Student: How does a binder grip a surface where polar side chains and backbone groups lie among leucines and prolines? That is the problem on Cx9C motif-containing protein 4, a mitochondrial protein from Agaricomycetes.

The target sequence is: MASKNSEPPCQTEACSLQSCLNKNTYSPERCDEHLKNLYLCCQKMYDDDSDGRTESTACPMPDVVKRWIKDHST

The starting nanobody is: QVQLVESGGGLVQAGGSLRLSCAASGFTSSKYTSHWYRQAPGKEREWVAAIGYDGSNTHYADSVKGRFTISRDNAKNTVYLQMNSLKPEDTAVYYCNVLGFTRESGLSSYWGQGTQVTVSA

Folding the sequences together gives this model.
Amino acid sequence: MASKNSEPPCQTEACSLQSCLNKNTYSPERCDEHLKNLYLCCQKMYDDDSDGRTESTACPMPDVVKRWIKDHST
Amino acid sequence: QVQLVESGGGLVQAGGSLRLSCAASGFTSSKYTSHWYRQAPGKEREWVAAIGYDGSNTHYADSVKGRFTISRDNAKNTVYLQMNSLKPEDTAVYYCNVLGFTRESGLSSYWGQGTQVTVSA
């Protein structure tokens, strides 16, 4: 359907995560780096959004992303 | 809101068969991976089988290989576990587990209520 230029923000990271999860059904923790990459991409999208209008179907709601990153920071 | 509804459990004699179903609702797509787990009284929950969101990448615990088959019908958002050649040691509560994405929760794991399978000698 859409060209690369019309993809939602962070769609590449979301696709990488979904591909990893499908290949690692028994061991989804092997995909934790992909999940981190997606949520960091989503957080940057939300942080850069001065108008509060940016969204992507590839990303969870802002509070979900923020909480996840807080809970998984070292 | 994600809901998983399990069915198909019951009492059966050794050597018999049952088919468990897990109907999922509340996802925006069928791109969720699915698992069956079971838990016998006094034991830890045990993984049984897994299937990818497209019906591929099936995997089974050694104790059920050749007897159990996991499958899915994405038009119905339903995952199945066909259990053949049942043994008394298969007696357990069987749980459907789904790993999927929602905007409200991100990537999250969801569990059904469990369905009792009892295999008599």

Tutor: Every structure and binding outcome here comes from computation, not measurement. Numbering is sequential along each chain, with no antibody scheme. Initially, the binder's CDR1 and CDR2 gather around target N22 and T25, while CDR3 reaches target P28, two helical leucines and the loop from E55 to M61.

Student: Does D54A/R103I hurt binding?

Tutor: Yes, predicted binding falls sharply. Binder D54 in CDR2 hydrogen-bonds to target N22, while R103 in CDR3 forms a salt bridge with target E55 and bonds to the backbone of C59 and M61. Nonpolar side chains cannot supply such polar bonds, but the variant has no reliable pose, and neither mutation can be blamed alone.

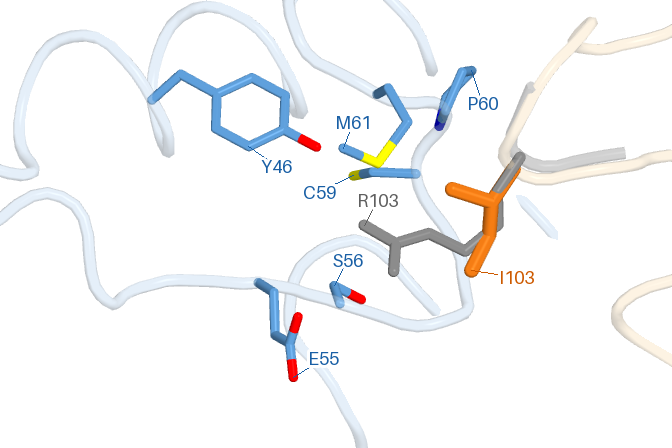
R103I beside target Y46, E55, S56, C59, P60 and M61, with the old side chain gray, the new one orange and target residues blue. The close-ups each come from a single predicted structure, whose polar contacts are dashed; the text goes by what most predictions agree on, which may be fewer bonds.

Student: Does S30G/D54G outperform the starting design?

Tutor: No, it is predicted to do far worse. Binder position 30 makes no steady contact either way. G54 loses the hydrogen bond to target N22, and binder R103 trades its salt bridge for a bond to the backbone of target S56. Those losses may explain the drop.

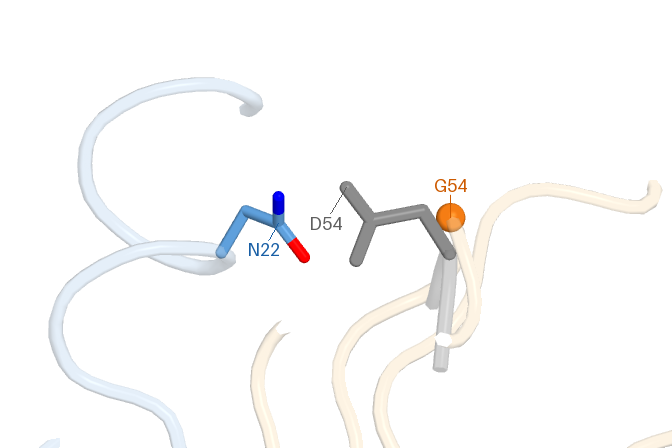
D54G beside target N22.

Student: Does G52F/T102S raise, lower or preserve binding?

Tutor: It greatly lowers predicted binding. Binder G52 grazes target N22 and T25, and binder T102 grazes target P60. The variant cannot be placed with confidence. A ring may not fit where glycine sits, though T102S could also contribute.

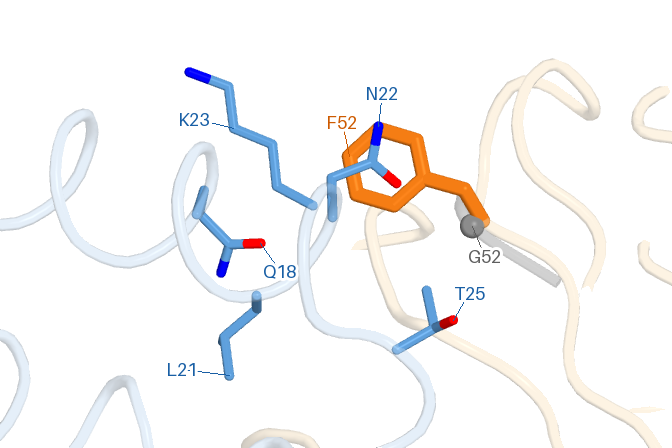
G52F laid onto the earlier design's pose, with target Q18, L21, N22, K23 and T25.

Student: How does G52Q/S105T change affinity?

Tutor: Expected affinity drops steeply. Binder S105 only brushes target V64 beforehand, and again no dependable pose emerges. Both this pair and the previous one replace G52, which suggests crowding there without isolating it.

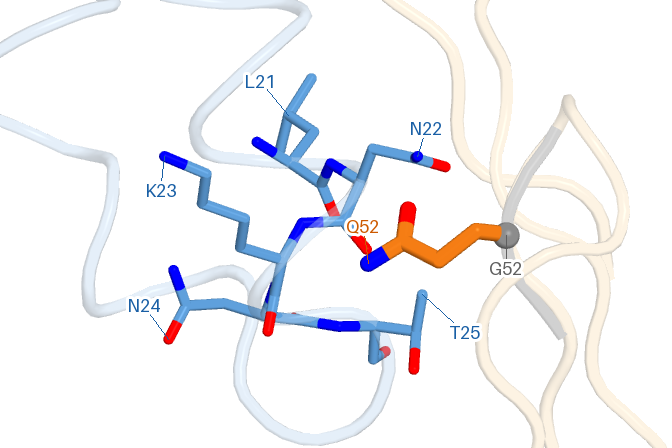
G52Q laid onto the earlier design's pose, with target L21, N22, K23, N24 and T25.

Student: Should we expect Y53T to improve the binder?

Tutor: No, expect a decline. Binder Y53 in CDR2 lies against target Q18 and N22. Threonine keeps the backbone hydrogen bond to N22 but loses that packing, probably because it is too short. A new contact between binder T33 and target L21 does not compensate.

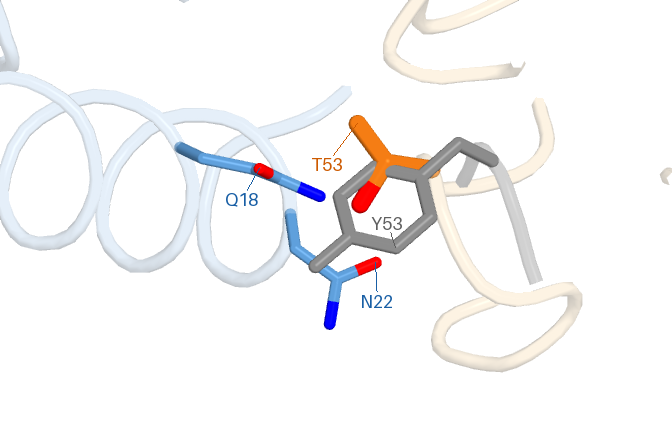
Y53T beside target Q18 and N22.

Student: How does T102G compare with the starting design?

Tutor: It is predicted to underperform badly. This CDR3 position hardly meets target P60 either way, and binder F101 even gains packing against target L38 and Y39, so the contacts do not explain it. Glycine may make the loop too flexible.

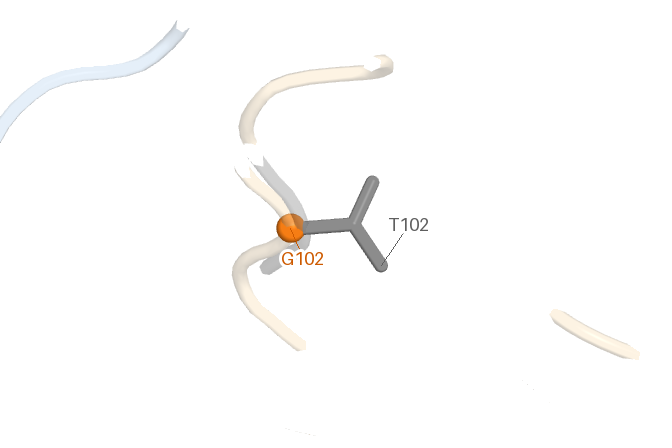
T102G, with no target residue close enough to draw.

Student: Does T58I/S109R hurt binding?

Tutor: No, it helps predicted binding, and this becomes the best design so far. Binder position 58 has no steady contact before or after, while R109 in CDR3 just reaches target P28. Binder N57 gains packing against target N22, but binder H35 loses its bond to the backbone of target T25. These shifts offer no clear explanation.

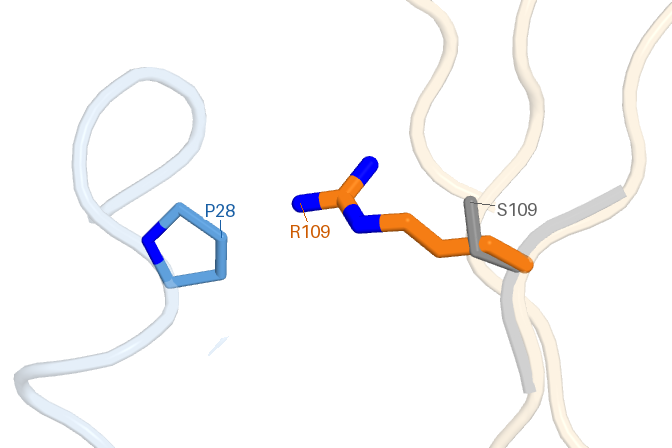
S109R beside target P28.

Student: With T58I/S109R carried forward, does adding A50G/G52A do better?

Tutor: No, modelled binding is much weaker. Binder position 50 loses the methyl that rests on target T25, while position 52 gains one. Binder H35 regains its bond, but Y53 and D54 lose hydrogen bonds to target N22, and binder N57 loses one to target T25. Moving even a methyl seems to unseat CDR2.

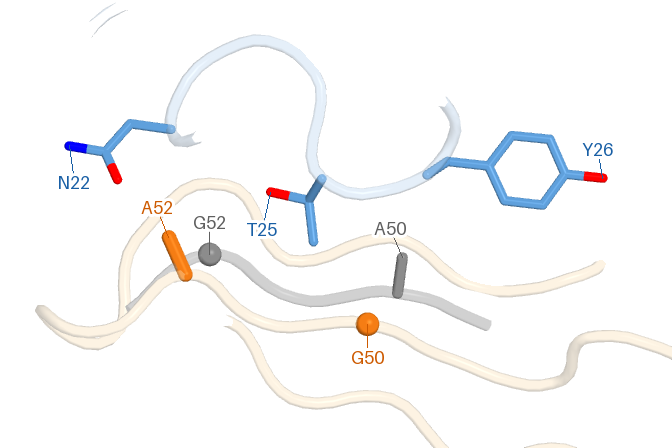
A50G/G52A beside target N22, T25 and Y26.

Student: Does Y53Q raise, lower or preserve binding?

Tutor: It lowers predicted binding. Glutamine retains both the packing and the backbone hydrogen bond with target N22, and binder H35 recovers its bond to target T25. The contacts leave this unexplained, though a rigid ring may cover the helix better than a flexible chain.

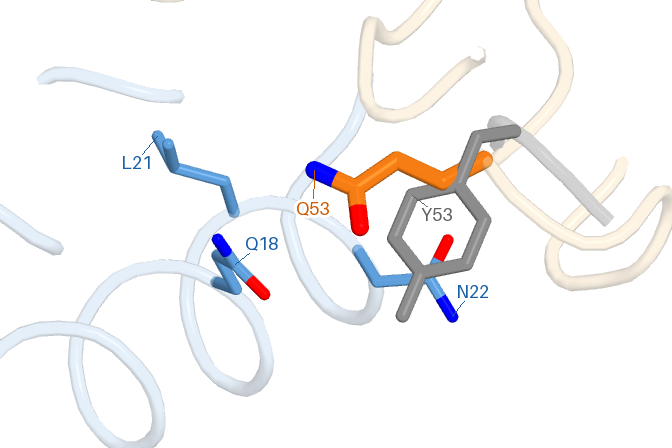
Y53Q beside target Q18, L21 and N22.

Student: How does L99V change affinity?

Tutor: It is expected to lower it. Both side chains at this CDR3 position rest against target P28. Valine is shorter and branches nearer the backbone, so it may fit the proline ring less snugly.

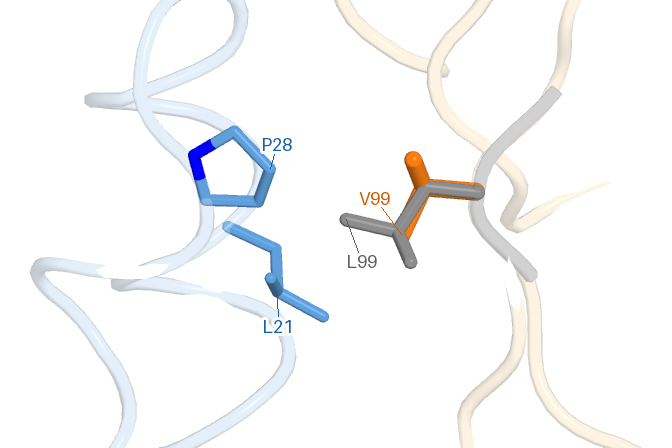
L99V beside target L21 and P28.

Student: Should we expect an improvement from K31S/D54G?

Tutor: No, expect weaker binding. Binder position 31 in CDR1 only skims target Q18 with either residue. G54 again gives up the hydrogen bond to target N22, while binder F101 gains contact with target Y39. Every pair replacing D54 has declined, which suggests that its bond matters.

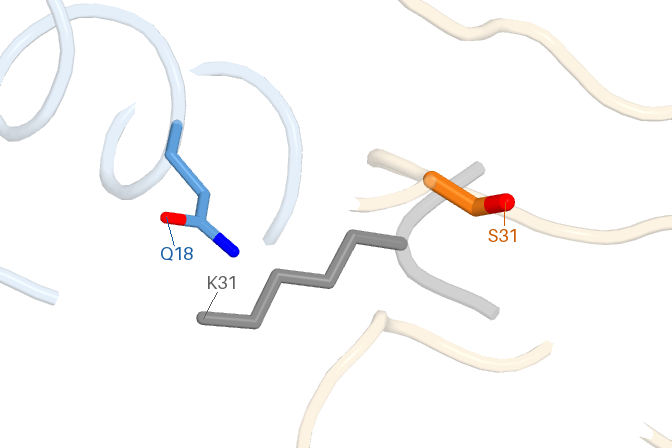
K31S beside target Q18.

Student: How does F101M compare with the best design so far?

Tutor: It is predicted to roughly match it, and is not kept. Binder F101 in CDR3 covers target A58, C59 and P60, whereas methionine meets target Y39 and P60. One set of hydrophobic contacts apparently substitutes for another.

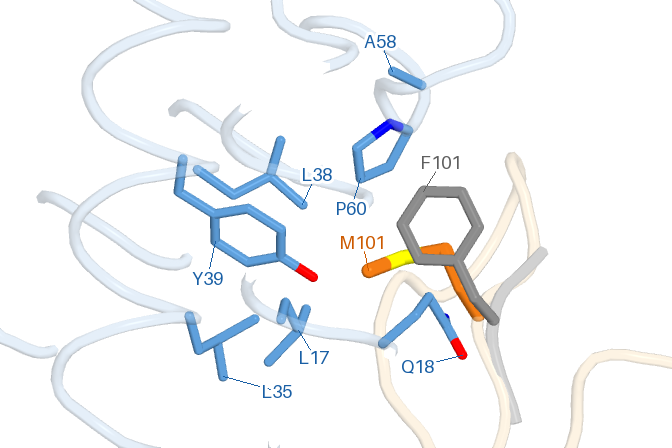
F101M beside target L17, Q18, L35, L38, Y39, A58 and P60.

Student: Does Y53N/S56T hurt binding?

Tutor: Yes, computed binding weakens. Binder N53 still lies against target N22 but loses the backbone hydrogen bond, and binder position 56 loses its faint touch on the same residue. This fits a preference for tyrosine at 53, although S56T may share the cost.

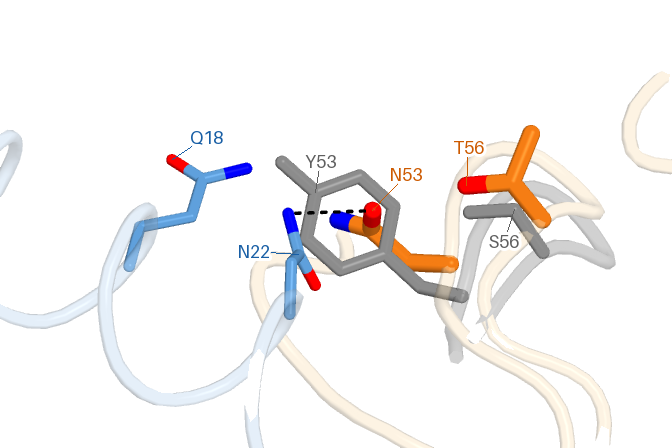
Y53N/S56T beside target Q18 and N22.

Student: Does A50Y/R103V outperform the best design so far?

Tutor: No, it is predicted to fall far behind, with no trustworthy pose. Tyrosine may be too bulky where binder A50 meets target T25, and valine cannot reproduce the salt bridge from binder R103 to target E55. Either could be responsible.

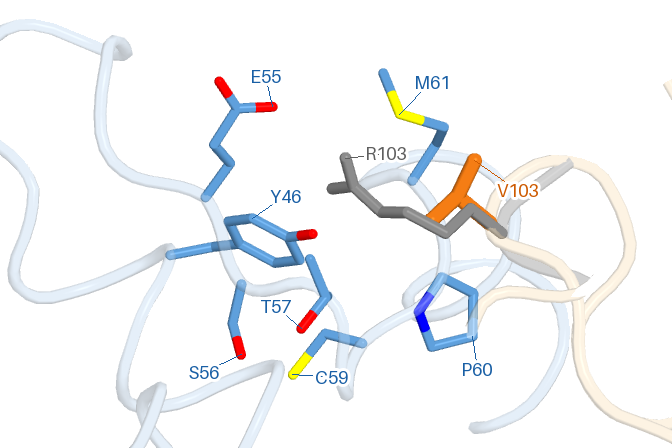
R103V beside target Y46, E55, S56, T57, C59, P60 and M61.

Student: Does G100L raise, lower or preserve binding?

Tutor: It raises predicted binding and is carried forward. Neither residue at this CDR3 position holds a steady target contact, but neighbouring F101 gains packing against target L38. The benefit may be indirect, with leucine restraining a loop that glycine leaves mobile.

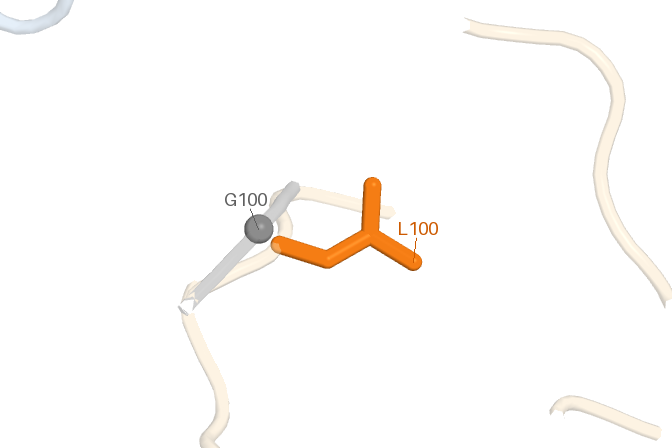
G100L, with no target residue near enough to draw.

Student: How does T33V/H35Y change affinity?

Tutor: Modelled affinity rises, and both CDR1 mutations join the best design so far. Valine replaces threonine's hydroxyl with a methyl, keeping contact with target T25 and adding the nonpolar L21. Binder Y35 lies against target T25 as histidine does, and also restores the hydrogen bond to its backbone. Binder N57 gains contact with target K23. Both mutations look chemically suitable, but their contributions cannot be separated.

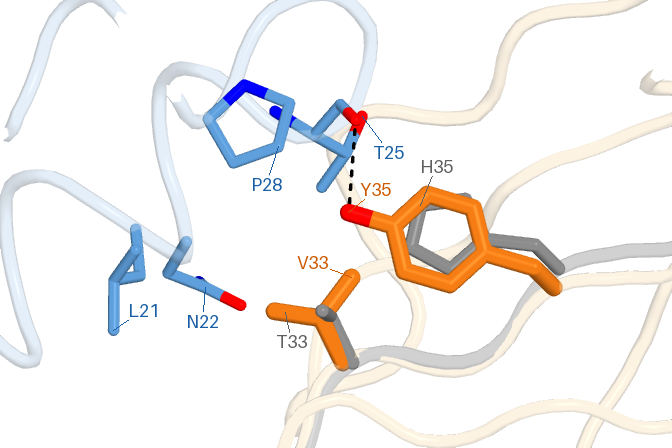
T33V/H35Y beside target L21, N22, T25 and P28.

Student: If we introduce K31W/H59M, should the binder improve?

Tutor: No, expect it to lose ground. Tryptophan turns a glancing contact with target Q18 into real packing, and methionine in CDR2 meets target Y26 just as histidine does. Binder N57, however, loses target K23. The cause is uncertain, but added packing does not guarantee a gain.

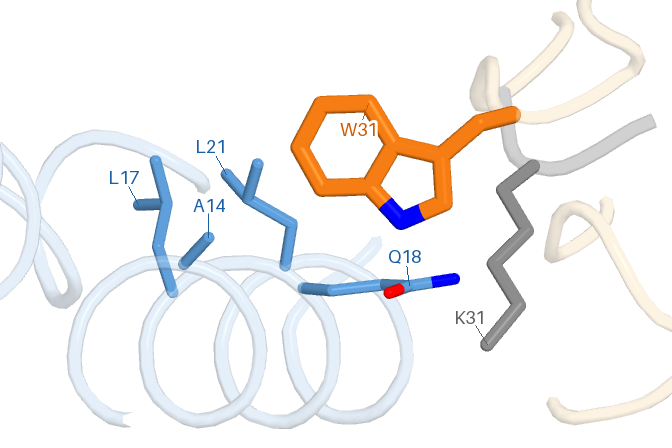
K31W beside target A14, L17, Q18 and L21.

Student: How does A50S/G52H fare against the best design so far?

Tutor: It is predicted to fare far worse, and no credible pose forms. Binder A50 and G52 both sit by target T25, where histidine probably lacks room. Every variant enlarging G52 has dropped steeply, though always alongside another mutation.

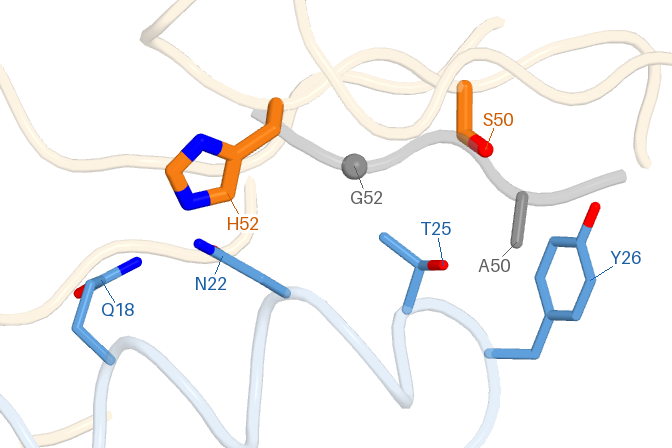
A50S/G52H laid onto the earlier design's pose, with target Q18, N22, T25 and Y26.

Student: Does F101L hurt binding?

Tutor: No, predicted binding is essentially unchanged, and F101 stays. Leucine keeps contact with target L38 while giving up A58, C59 and P60. Together with F101M, this suggests that the aromatic ring is dispensable when another hydrophobic side chain takes its place.

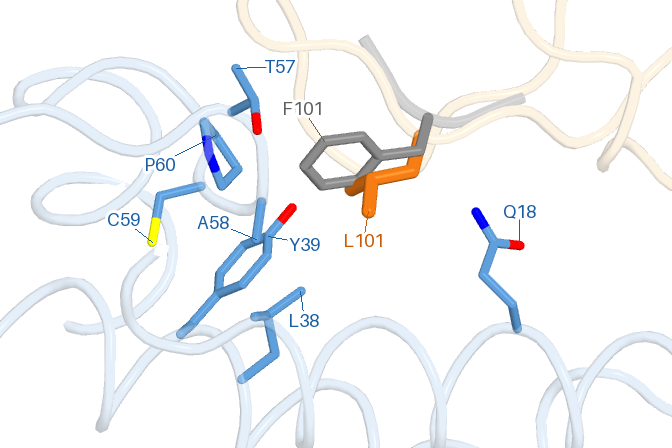
F101L beside target Q18, L38, Y39, T57, A58, C59 and P60.

Student: Which design is best overall?

Tutor: The one carrying T33V/H35Y/T58I/G100L/S109R. It is predicted to bind far better than the start, with a confidently modelled interface.

Its sequence is: QVQLVESGGGLVQAGGSLRLSCAASGFTSSKYVSYWYRQAPGKEREWVAAIGYDGSNIHYADSVKGRFTISRDNAKNTVYLQMNSLKPEDTAVYYCNVLLFTRESGLSRYWGQGTQVTVSA

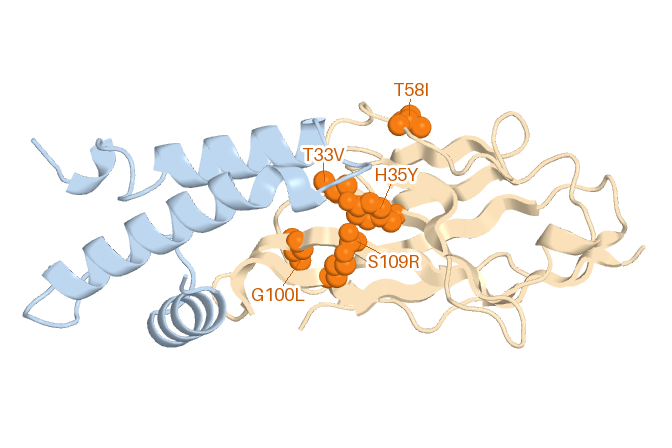
The whole final complex, with the target pale blue, the binder pale orange and side chains that differ from the start as orange spheres.

Student: So what does this target want from a binder?

Tutor: The predictions favor a close fit around target N22 and T25. On the binder, that means small A50 and G52, a tyrosine at 53, hydrogen bonds from D54 and N57, and V33 paired with Y35 for nonpolar packing and a bond to the target backbone.

In CDR3, they favor leucine over valine at 99, against target P28, and accept phenylalanine, methionine or leucine at 101. The best design keeps positively charged R103 against target E55 and its loop, and the unvaried binder L107 against target L21 and L35. Binder residues with little contact matter too: L100 and T102 each beat glycine, and I58 with R109 helps as a pair.

The predictions argue against glycine at binder positions 100 or 102 and smaller polar residues at 53. On the evidence of paired mutations, they also disfavor bulk at 50 or 52 and the loss of the polar side chains of D54 and R103.